A lysine stood among acidic neighbours on one helix of the target, a glutathione S-transferase N-terminal domain-containing protein. That helix and a second one formed most of the site facing an antibody Fv. All structures and outcomes here came from a structural model, so they are plausible predictions that remain untested.

Target sequence: MGITLYALEGCPYCEKVHDALQEHGVDYETEWTAALHSERNEVKRVSGSRTVPVIVDEERGVTMSESANILDYVEKTLAAES

Starting Fv: VH: QVQLQESGPGLVKPSETLSLTCTVSGFSVSDHNLHWVRQAPGKGLEWLGVIWRSGTTTYNTPFTSRLTISVDTSKNQFSLKLSSVTAADTAVYYCARGAHLALAHWGQGTLVTVSS VL: EIVLTQSPDFQSVTPKEKVTITCRASQSVGSYLHWYQQKPDQSPKLLIKHADTLESGIPSRFSGSGSGTDFTLTINSLEAEDAATYYCQQDFAILETFGQGTKLEIK

Computed backbone of the complex, before any changes:
């Protein structure tokens, strides 16, 4: 079971989350979303909105939106265990 | 060991483009986020922008129309270009390597004076 | 934009005294707040990362605390070599910012 980050290429909020995951050595996969907001169906299905970034942690049963929340989650939960 | 070193002209005429290069060693420019920070004489530190590992850039708001940060992986360098300079752009310019682990590695800085 | 406001702007201090410098953020930055020391004609040097984690090689008289919006850098027994300007910095937001700086001088 793994960690998936739903992201858009060139999104600064997504870049911050990519950076945090990589700096702490967290293994994750990226699901790239559509540039057009209306076409972001998978991220809406998993999170309830079409915004990115969204992190899904299947092992812990966590789905989380908003870069601020995700950054805190990475530091306090994911980095502590890696 | 990780090192960063700024280089470029120390004197630039108003309205011209300020161009600096940061040469790094001990790491690859493609593996880290790379920042430029400046400091006007007697003033505080001002963050200019970052080039992310992906190649995407983020610039501080006052500089969005004038600043370009780029990477040359073959030379293990990254650069800054700041167009249409004025005396207000006179500063010591630093390159730095950063992440959410903070800016632990800085170049020594290079003074650029904008004067006629 | 997240504004970091340091206090005081300037302080003249006696060696061996305890010095406290504060940094207040205009919005929460969690623990993504870092402290730097800059001596005259030198590059900034990272002292404290993530609010309270001392960087390798930094003397233990330096410590940091806080989270959210209110942060403190403490020098428990000031030494003459600690005369410098100190900056806080946040990298929580996509636009990173520094505080205006706090200059410490020896009396």
């Amino acid at each position: 079971m793994g960690i998936t980050l739903y992201a858009l290429e060139g999104c600064p909020y997504c870049e911050k989350v990519h950076d945090a995951l990589q700096e702490h050595g967290v293994d994750y996969e990226t699901e790239w979303t559509a540039a057009l907001h209306s076409e972001r169906n998978e991220v809406k299905r998993v999170s309830g909105s079409r915004t990115v970034p969204v992190i899904v942690d299947e092992e812990r049963g966590v789905t989380m939106s908003e870069s601020a929340n995700i950054l805190d989650y990475v530091e306090k939960t994911l980095a502590a265990e890696s | 060991q990780v090192q960063l070193q700024e280089s470029g002209p120390g004197l630039v005429k108003p309205s011209e483009t300020l161009s600096l290069t940061c040469t790094v060693s001990g790491f690859s420019v493609s593996d880290h986020n790379l920042h430029w920070v400046r400091q006007a004489p007697g003033k505080g530190l001002e963050w200019l922008g970052v080039i992310w590992r992906s190649g995407t850039t983020t610039y501080n708001t006052p500089f969005t129309s004038r600043l370009t940060i780029s990477v040359d992986t073959s030379k293990n360098q990254f650069s800054l270009k700041l167009s249409s300079v004025t005396a207000a752009d006179t500063a010591v310019y630093y390159c730095a390597r950063g992440a959410h682990l903070a800016l632990a590695h800085w170049g020594q800085g290079t003074l650029v004076t904008v004067s006629s | 934009e997240i504004v970091l406001t340091q206090s005081p702007d300037f302080q003249s201090v006696t060696p061996k005294e305890k010095v406290t410098i504060t940094c207040r953020a205009s919005q929460s930055v969690g623990s993504y707040l870092h402290w730097y020391q800059q001596k005259p004609d030198q590059s900034p040097k990272l002292l404290i990362k993530h609010a309270d984690t001392l960087e390798s090689g930094i003397p233990s008289r330096f410590s940091g605390s806080g989270s959210g919006t209110d942060f403190t850098l403490t020098i428990n027994s000031l030494e003459a070599e600690d005369a410098a300007t100190y900056y806080c910095q946040q990298d929580f937001a996509i636009l990173e910012t520094f505080g205006q700086g706090t200059k410490l001088e020896i009396k």

HC and LC mark the binder's heavy and light chains, and residues without either label belong to the target. Numbering is sequential along each chain.

## Step 1: LC 31

LC Ser31Tyr made predicted affinity much lower. The serine, in CDR-L1, had hydrogen-bonded to Glu75. The variant could not be placed reliably, so crowding by the larger ring was only a possible cause.

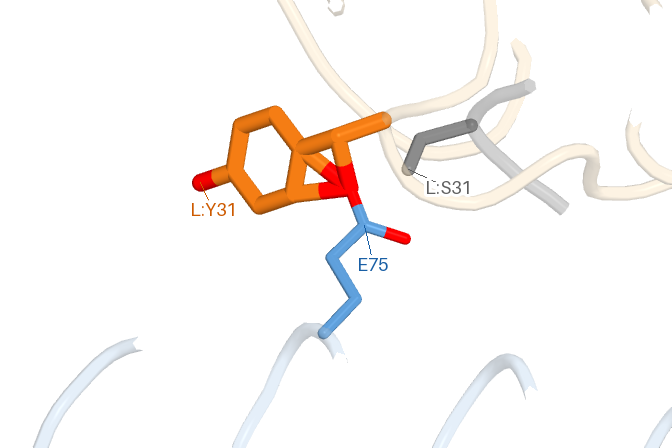
LC Ser31Tyr beside Glu75, with the old side chain gray, the new one orange and the target blue. The close-ups each come from a single predicted structure, whose polar contacts are dashed; the discussion ignores those that don't recur across predictions.

## Step 2: LC 92

LC Phe92Trp was inferior by the score to the starting design. The CDR-L3 phenylalanine had rested against Ala68 and Leu71. An indole may have fitted this nonpolar patch poorly, but no dependable pose showed how.

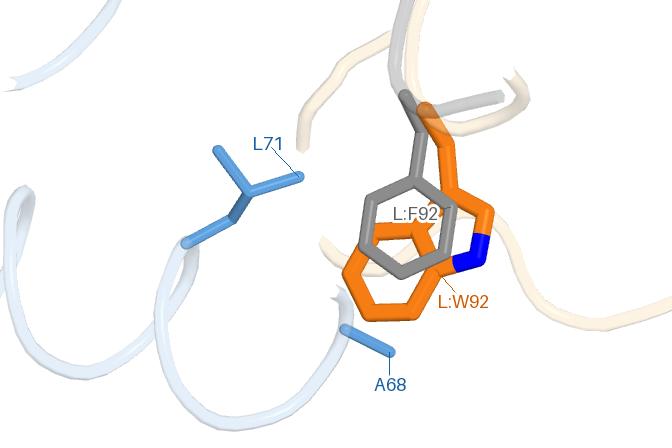
LC Phe92Trp laid onto the earlier pose, with Ala68 and Leu71.

## Step 3: LC 30

With LC Gly30Arg, computed binding went up, and the variant became the incumbent, the best design so far. Glycine had made no lasting contact, whereas arginine lay against Ala68, hydrogen-bonded to Asn69 and formed a salt bridge with Asp72. LC Tyr32 also gained a hydrogen bond to Asp72. Engaging this carboxylate probably outweighed losses elsewhere, including the tyrosine's bond to the Leu71 backbone.

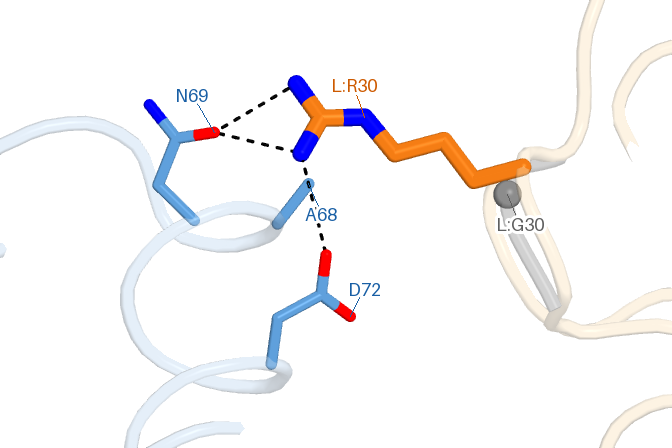
LC Gly30Arg in the new pose, with Ala68, Asn69 and Asp72.

## Step 4: LC 30

LC Arg30Ser was predicted to be helpful and was carried forward. Serine gave up arginine's wider reach but touched Asp72 and hydrogen-bonded to it. The pose shifted: HC Trp52 met Pro12 and HC Thr56 bonded to the Gly10 backbone, while HC Arg53 lost its salt bridge with Glu23. The benefit may have come from this reseating of the Fv.

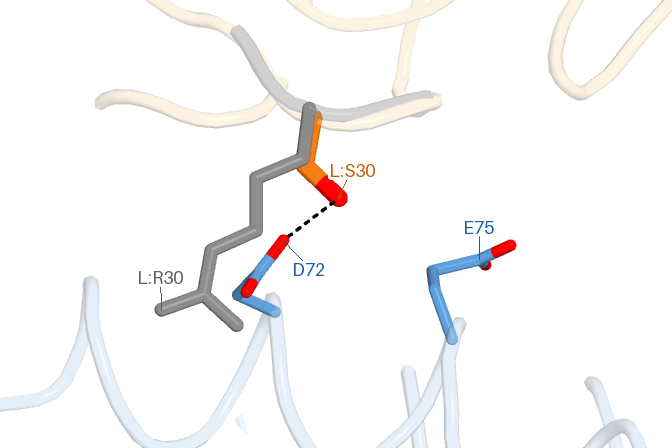
LC Arg30Ser in the new pose, with Asp72 and Glu75.

## Step 5: LC 91

LC Asp91Ser sent computed binding sharply down. Both residues made a backbone hydrogen bond with Lys16, so that bond did not explain the difference. Removing negative charge near the lysine may have mattered, as may the loss of the HC contacts just gained at Pro12 and Gly10.

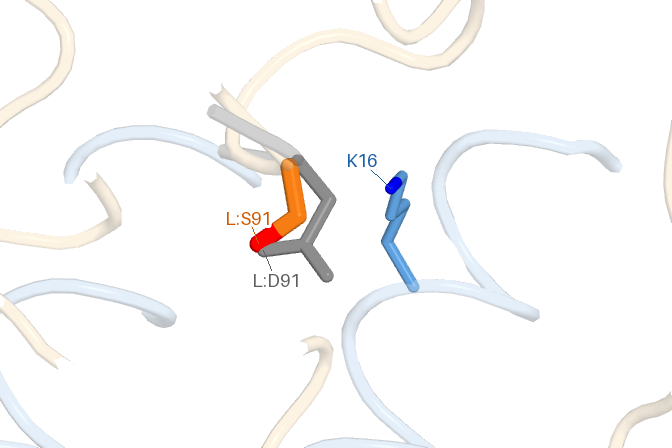
LC Asp91Ser beside Lys16.

## Step 6: LC 30, 31 and 94

LC Ser30Leu/Ser31Arg/Ile94Leu was far inferior by the score. LC Leu30 touched Leu71 and Asp72 but could not keep serine's hydrogen bond. LC Arg31 added a salt bridge with Glu75, while LC His50 lost its bond to that residue. LC Leu94, like isoleucine, covered Pro12, Tyr13 and Lys16. A nonpolar group against Asp72 was a plausible cost, although no substitution was isolated.

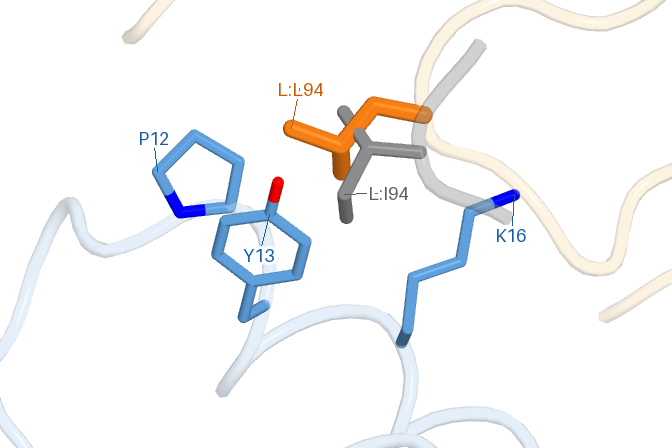
LC Ile94Leu with Pro12, Tyr13 and Lys16.

## Step 7: LC 92

Predicted affinity was much lower with LC Phe92Leu. Leucine still reached Ala68 but no longer Leu71, and several HC contacts rearranged. The flat aromatic ring apparently suited this incumbent better than a smaller, branched side chain.

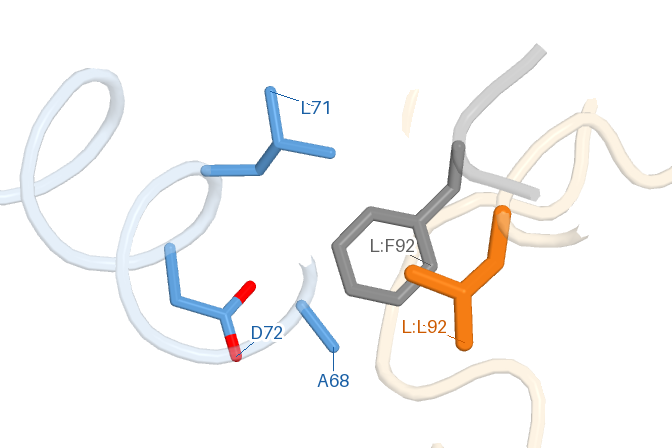
LC Phe92Leu with Ala68, Leu71 and Asp72.

## Step 8: LC 93

LC Ala93Asp was superior by the score and gave the new incumbent. Alanine had made a backbone hydrogen bond with Lys16, whereas aspartate only grazed it. The contacts did not explain the gain, though longer-range attraction to the lysine was conceivable.

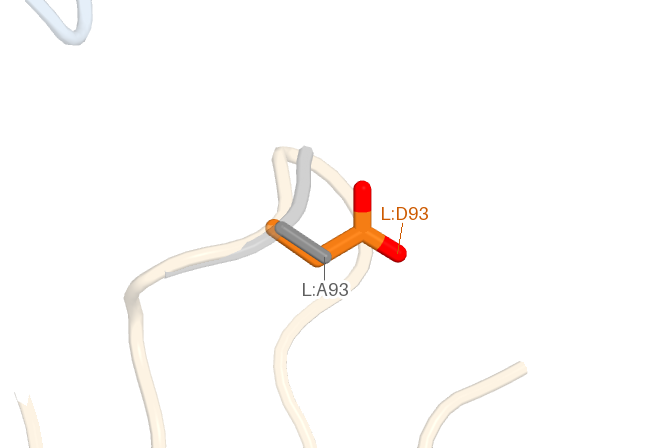
LC Ala93Asp, with no target residue near enough to draw.

## Step 9: LC 30

LC Ser30Arg was predicted to be harmful, so serine stayed. Arginine recovered its contacts with Ala68 and Asn69 and its salt bridge with Asp72, but the pose shifted, removing HC Trp52 from Pro12 and breaking the bond from HC Thr56 to Gly10. As in step 4, richer local contacts seemed to carry a price elsewhere.

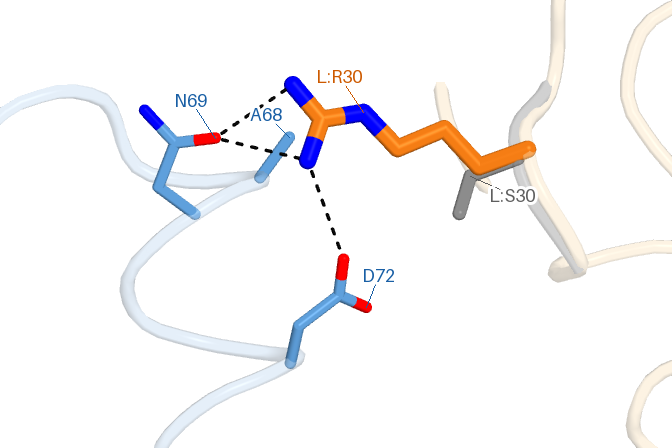
LC Ser30Arg in the new pose, with Ala68, Asn69 and Asp72.

## Step 10: HC 56, LC 30 and 32

Computed binding went far down with HC Thr56Val/LC Ser30Trp/LC Tyr32Trp. The original residues had hydrogen-bonded to the Gly10 backbone, Asp72 and the Leu71 backbone, respectively. Each substitution removed a hydroxyl, and the tryptophans added bulk to CDR-L1. Either change could have hurt, but the variant's placement was too uncertain to tell.

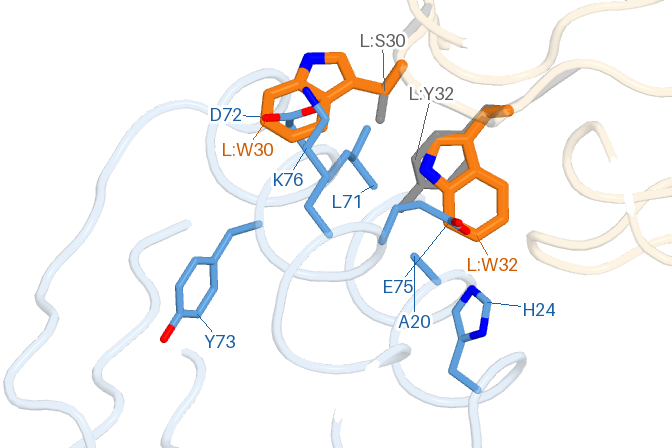
LC Ser30Trp/Tyr32Trp laid onto the earlier pose, near residues including Leu71, Asp72 and Glu75.

## Step 11: HC 33

HC Asn33Ser was predicted to be very harmful. Serine kept this CDR-H1 position's hydrogen bond to Asp19, but HC His100 left Asp19, HC Trp52 left Pro12, and HC Thr56 exchanged its Gly10 bond for one to Glu15. The cost may therefore have been indirect, arising as the loops settled around a shorter side chain.

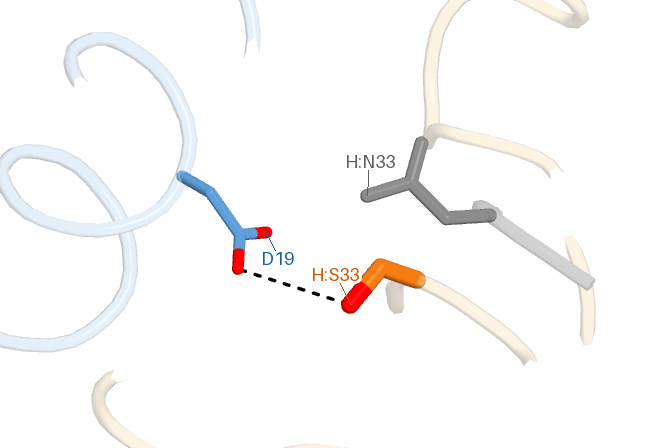
HC Asn33Ser beside Asp19.

## Step 12: HC 100 and 101, LC 96

HC His100Asn/HC Leu101Tyr/LC Glu96Gln gave far lower predicted affinity. In CDR-H3, HC Asn100 kept contact with Asp19 and Glu23 but lost Gln22. HC Tyr101 stayed on Ala20, left Asp19 and bonded to the Lys16 backbone. Neutral LC Gln96 lost glutamate's salt bridge with Lys16, a reasonable suspect whose effect could not be separated from the others.

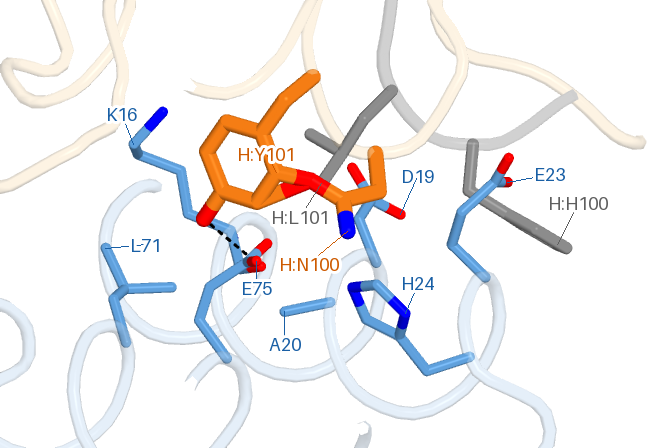
HC His100Asn/Leu101Tyr near residues including Lys16, Asp19, Ala20 and Glu23.

## Step 13: LC 92

LC Phe92Leu, now alongside LC Asp93, was far inferior by the score. This time leucine touched both Ala68 and Leu71, as phenylalanine had, while LC His50 lost contact with Glu23. Separation from Leu71 thus could not account for both this result and step 7, and side-chain shape may have mattered more.

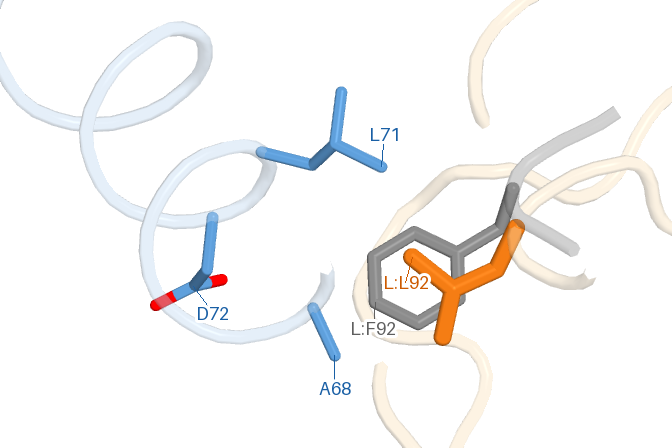
LC Phe92Leu with Ala68, Leu71 and Asp72.

## Step 14: HC 33, LC 30 and 92

Predicted affinity was higher with HC Asn33Ala/LC Ser30Arg/LC Phe92Leu, and all three substitutions were kept. HC Ala33 lost the hydrogen bond to Asp19, and LC Leu92 touched only Ala68. LC Arg30 bonded to Asn69 and the Ala68 backbone and paired with the charge of Asp72. Elsewhere, HC His32 bonded to Glu23, and HC Trp52 exchanged Pro12 for Asp19.

Both LC substitutions had been unfavorable alone, so their effects probably depended on context. A small residue at HC 33 may have accommodated the pose associated with arginine, but alanine was never tried separately.

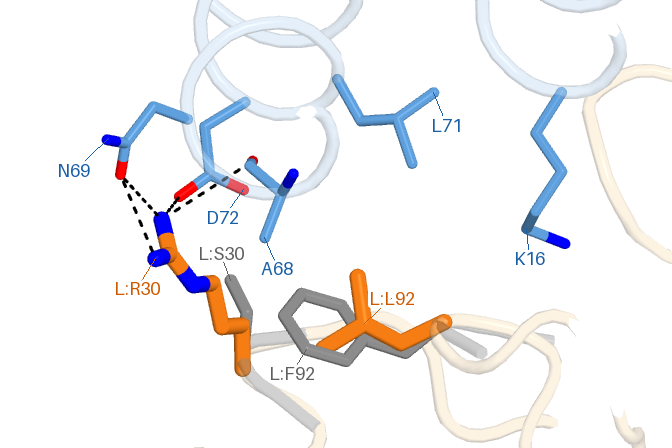
LC Ser30Arg/Phe92Leu in the new pose, with Lys16, Ala68, Asn69, Leu71 and Asp72.

## Step 15: HC 100

HC His100Thr was predicted to be harmless but no real help, and the incumbent stayed. Histidine had leaned on His24, whereas threonine hydrogen-bonded to Asp19 and touched Ala20. The two arrangements were apparently of similar value.

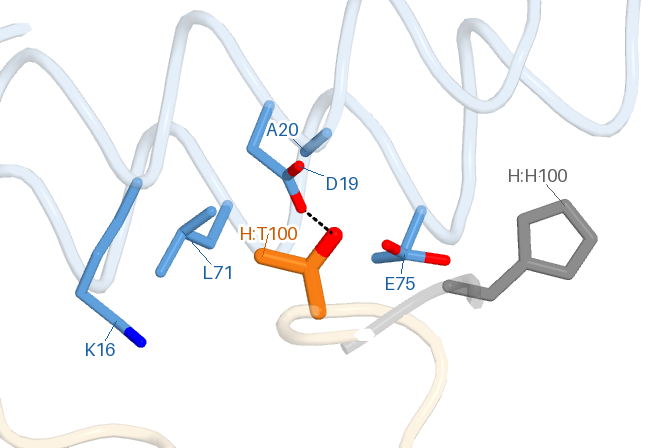
HC His100Thr in the new pose, near residues including Lys16, Asp19 and Ala20.

## The resulting design

The best design came from step 14 and was far superior to the start by the score. It carried HC Asn33Ala and LC Gly30Arg/Phe92Leu/Ala93Asp, and its interface was modelled with confidence.

Final Fv: VH: QVQLQESGPGLVKPSETLSLTCTVSGFSVSDHALHWVRQAPGKGLEWLGVIWRSGTTTYNTPFTSRLTISVDTSKNQFSLKLSSVTAADTAVYYCARGAHLALAHWGQGTLVTVSS VL: EIVLTQSPDFQSVTPKEKVTITCRASQSVRSYLHWYQQKPDQSPKLLIKHADTLESGIPSRFSGSGSGTDFTLTINSLEAEDAATYYCQQDLDILETFGQGTKLEIK

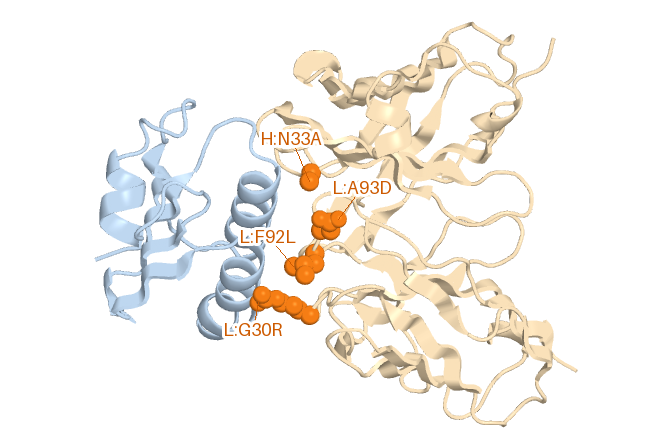
The whole final complex, with the target pale blue, the binder pale orange and side chains that differ from the start as orange spheres.

## What the predictions favored

The predictions favored hydrogen-bond donors and positive charge against the target's acidic residues. On the first helix, HC Arg53 paired with Asp19 and Glu23, HC His32 bonded to Glu23, and HC Ser54 and HC Thr56 offered hydroxyls to Glu15. Aromatic HC Trp52 covered Glu15, Lys16 and Asp19. Around Lys16, an acidic CDR-L3 was preferred, with aspartate at LC 91 and LC 93, while nonpolar LC Ile94 covered Pro12 and Tyr13.

On the second helix, LC Tyr32 lay over Leu71 and Glu75, and LC 30 did best as a polar partner for Asp72. Serine there and phenylalanine at LC 92 prevailed in single comparisons, but arginine and leucine overtook them when combined with HC Ala33.

The predictions argued against tyrosine at LC 31, tryptophan at LC 92, serine at LC 91 or HC 33, and leucine introduced alone at LC 92. They also disfavored the combinations that put bulky nonpolar residues at LC 30 or neutralized LC Glu96.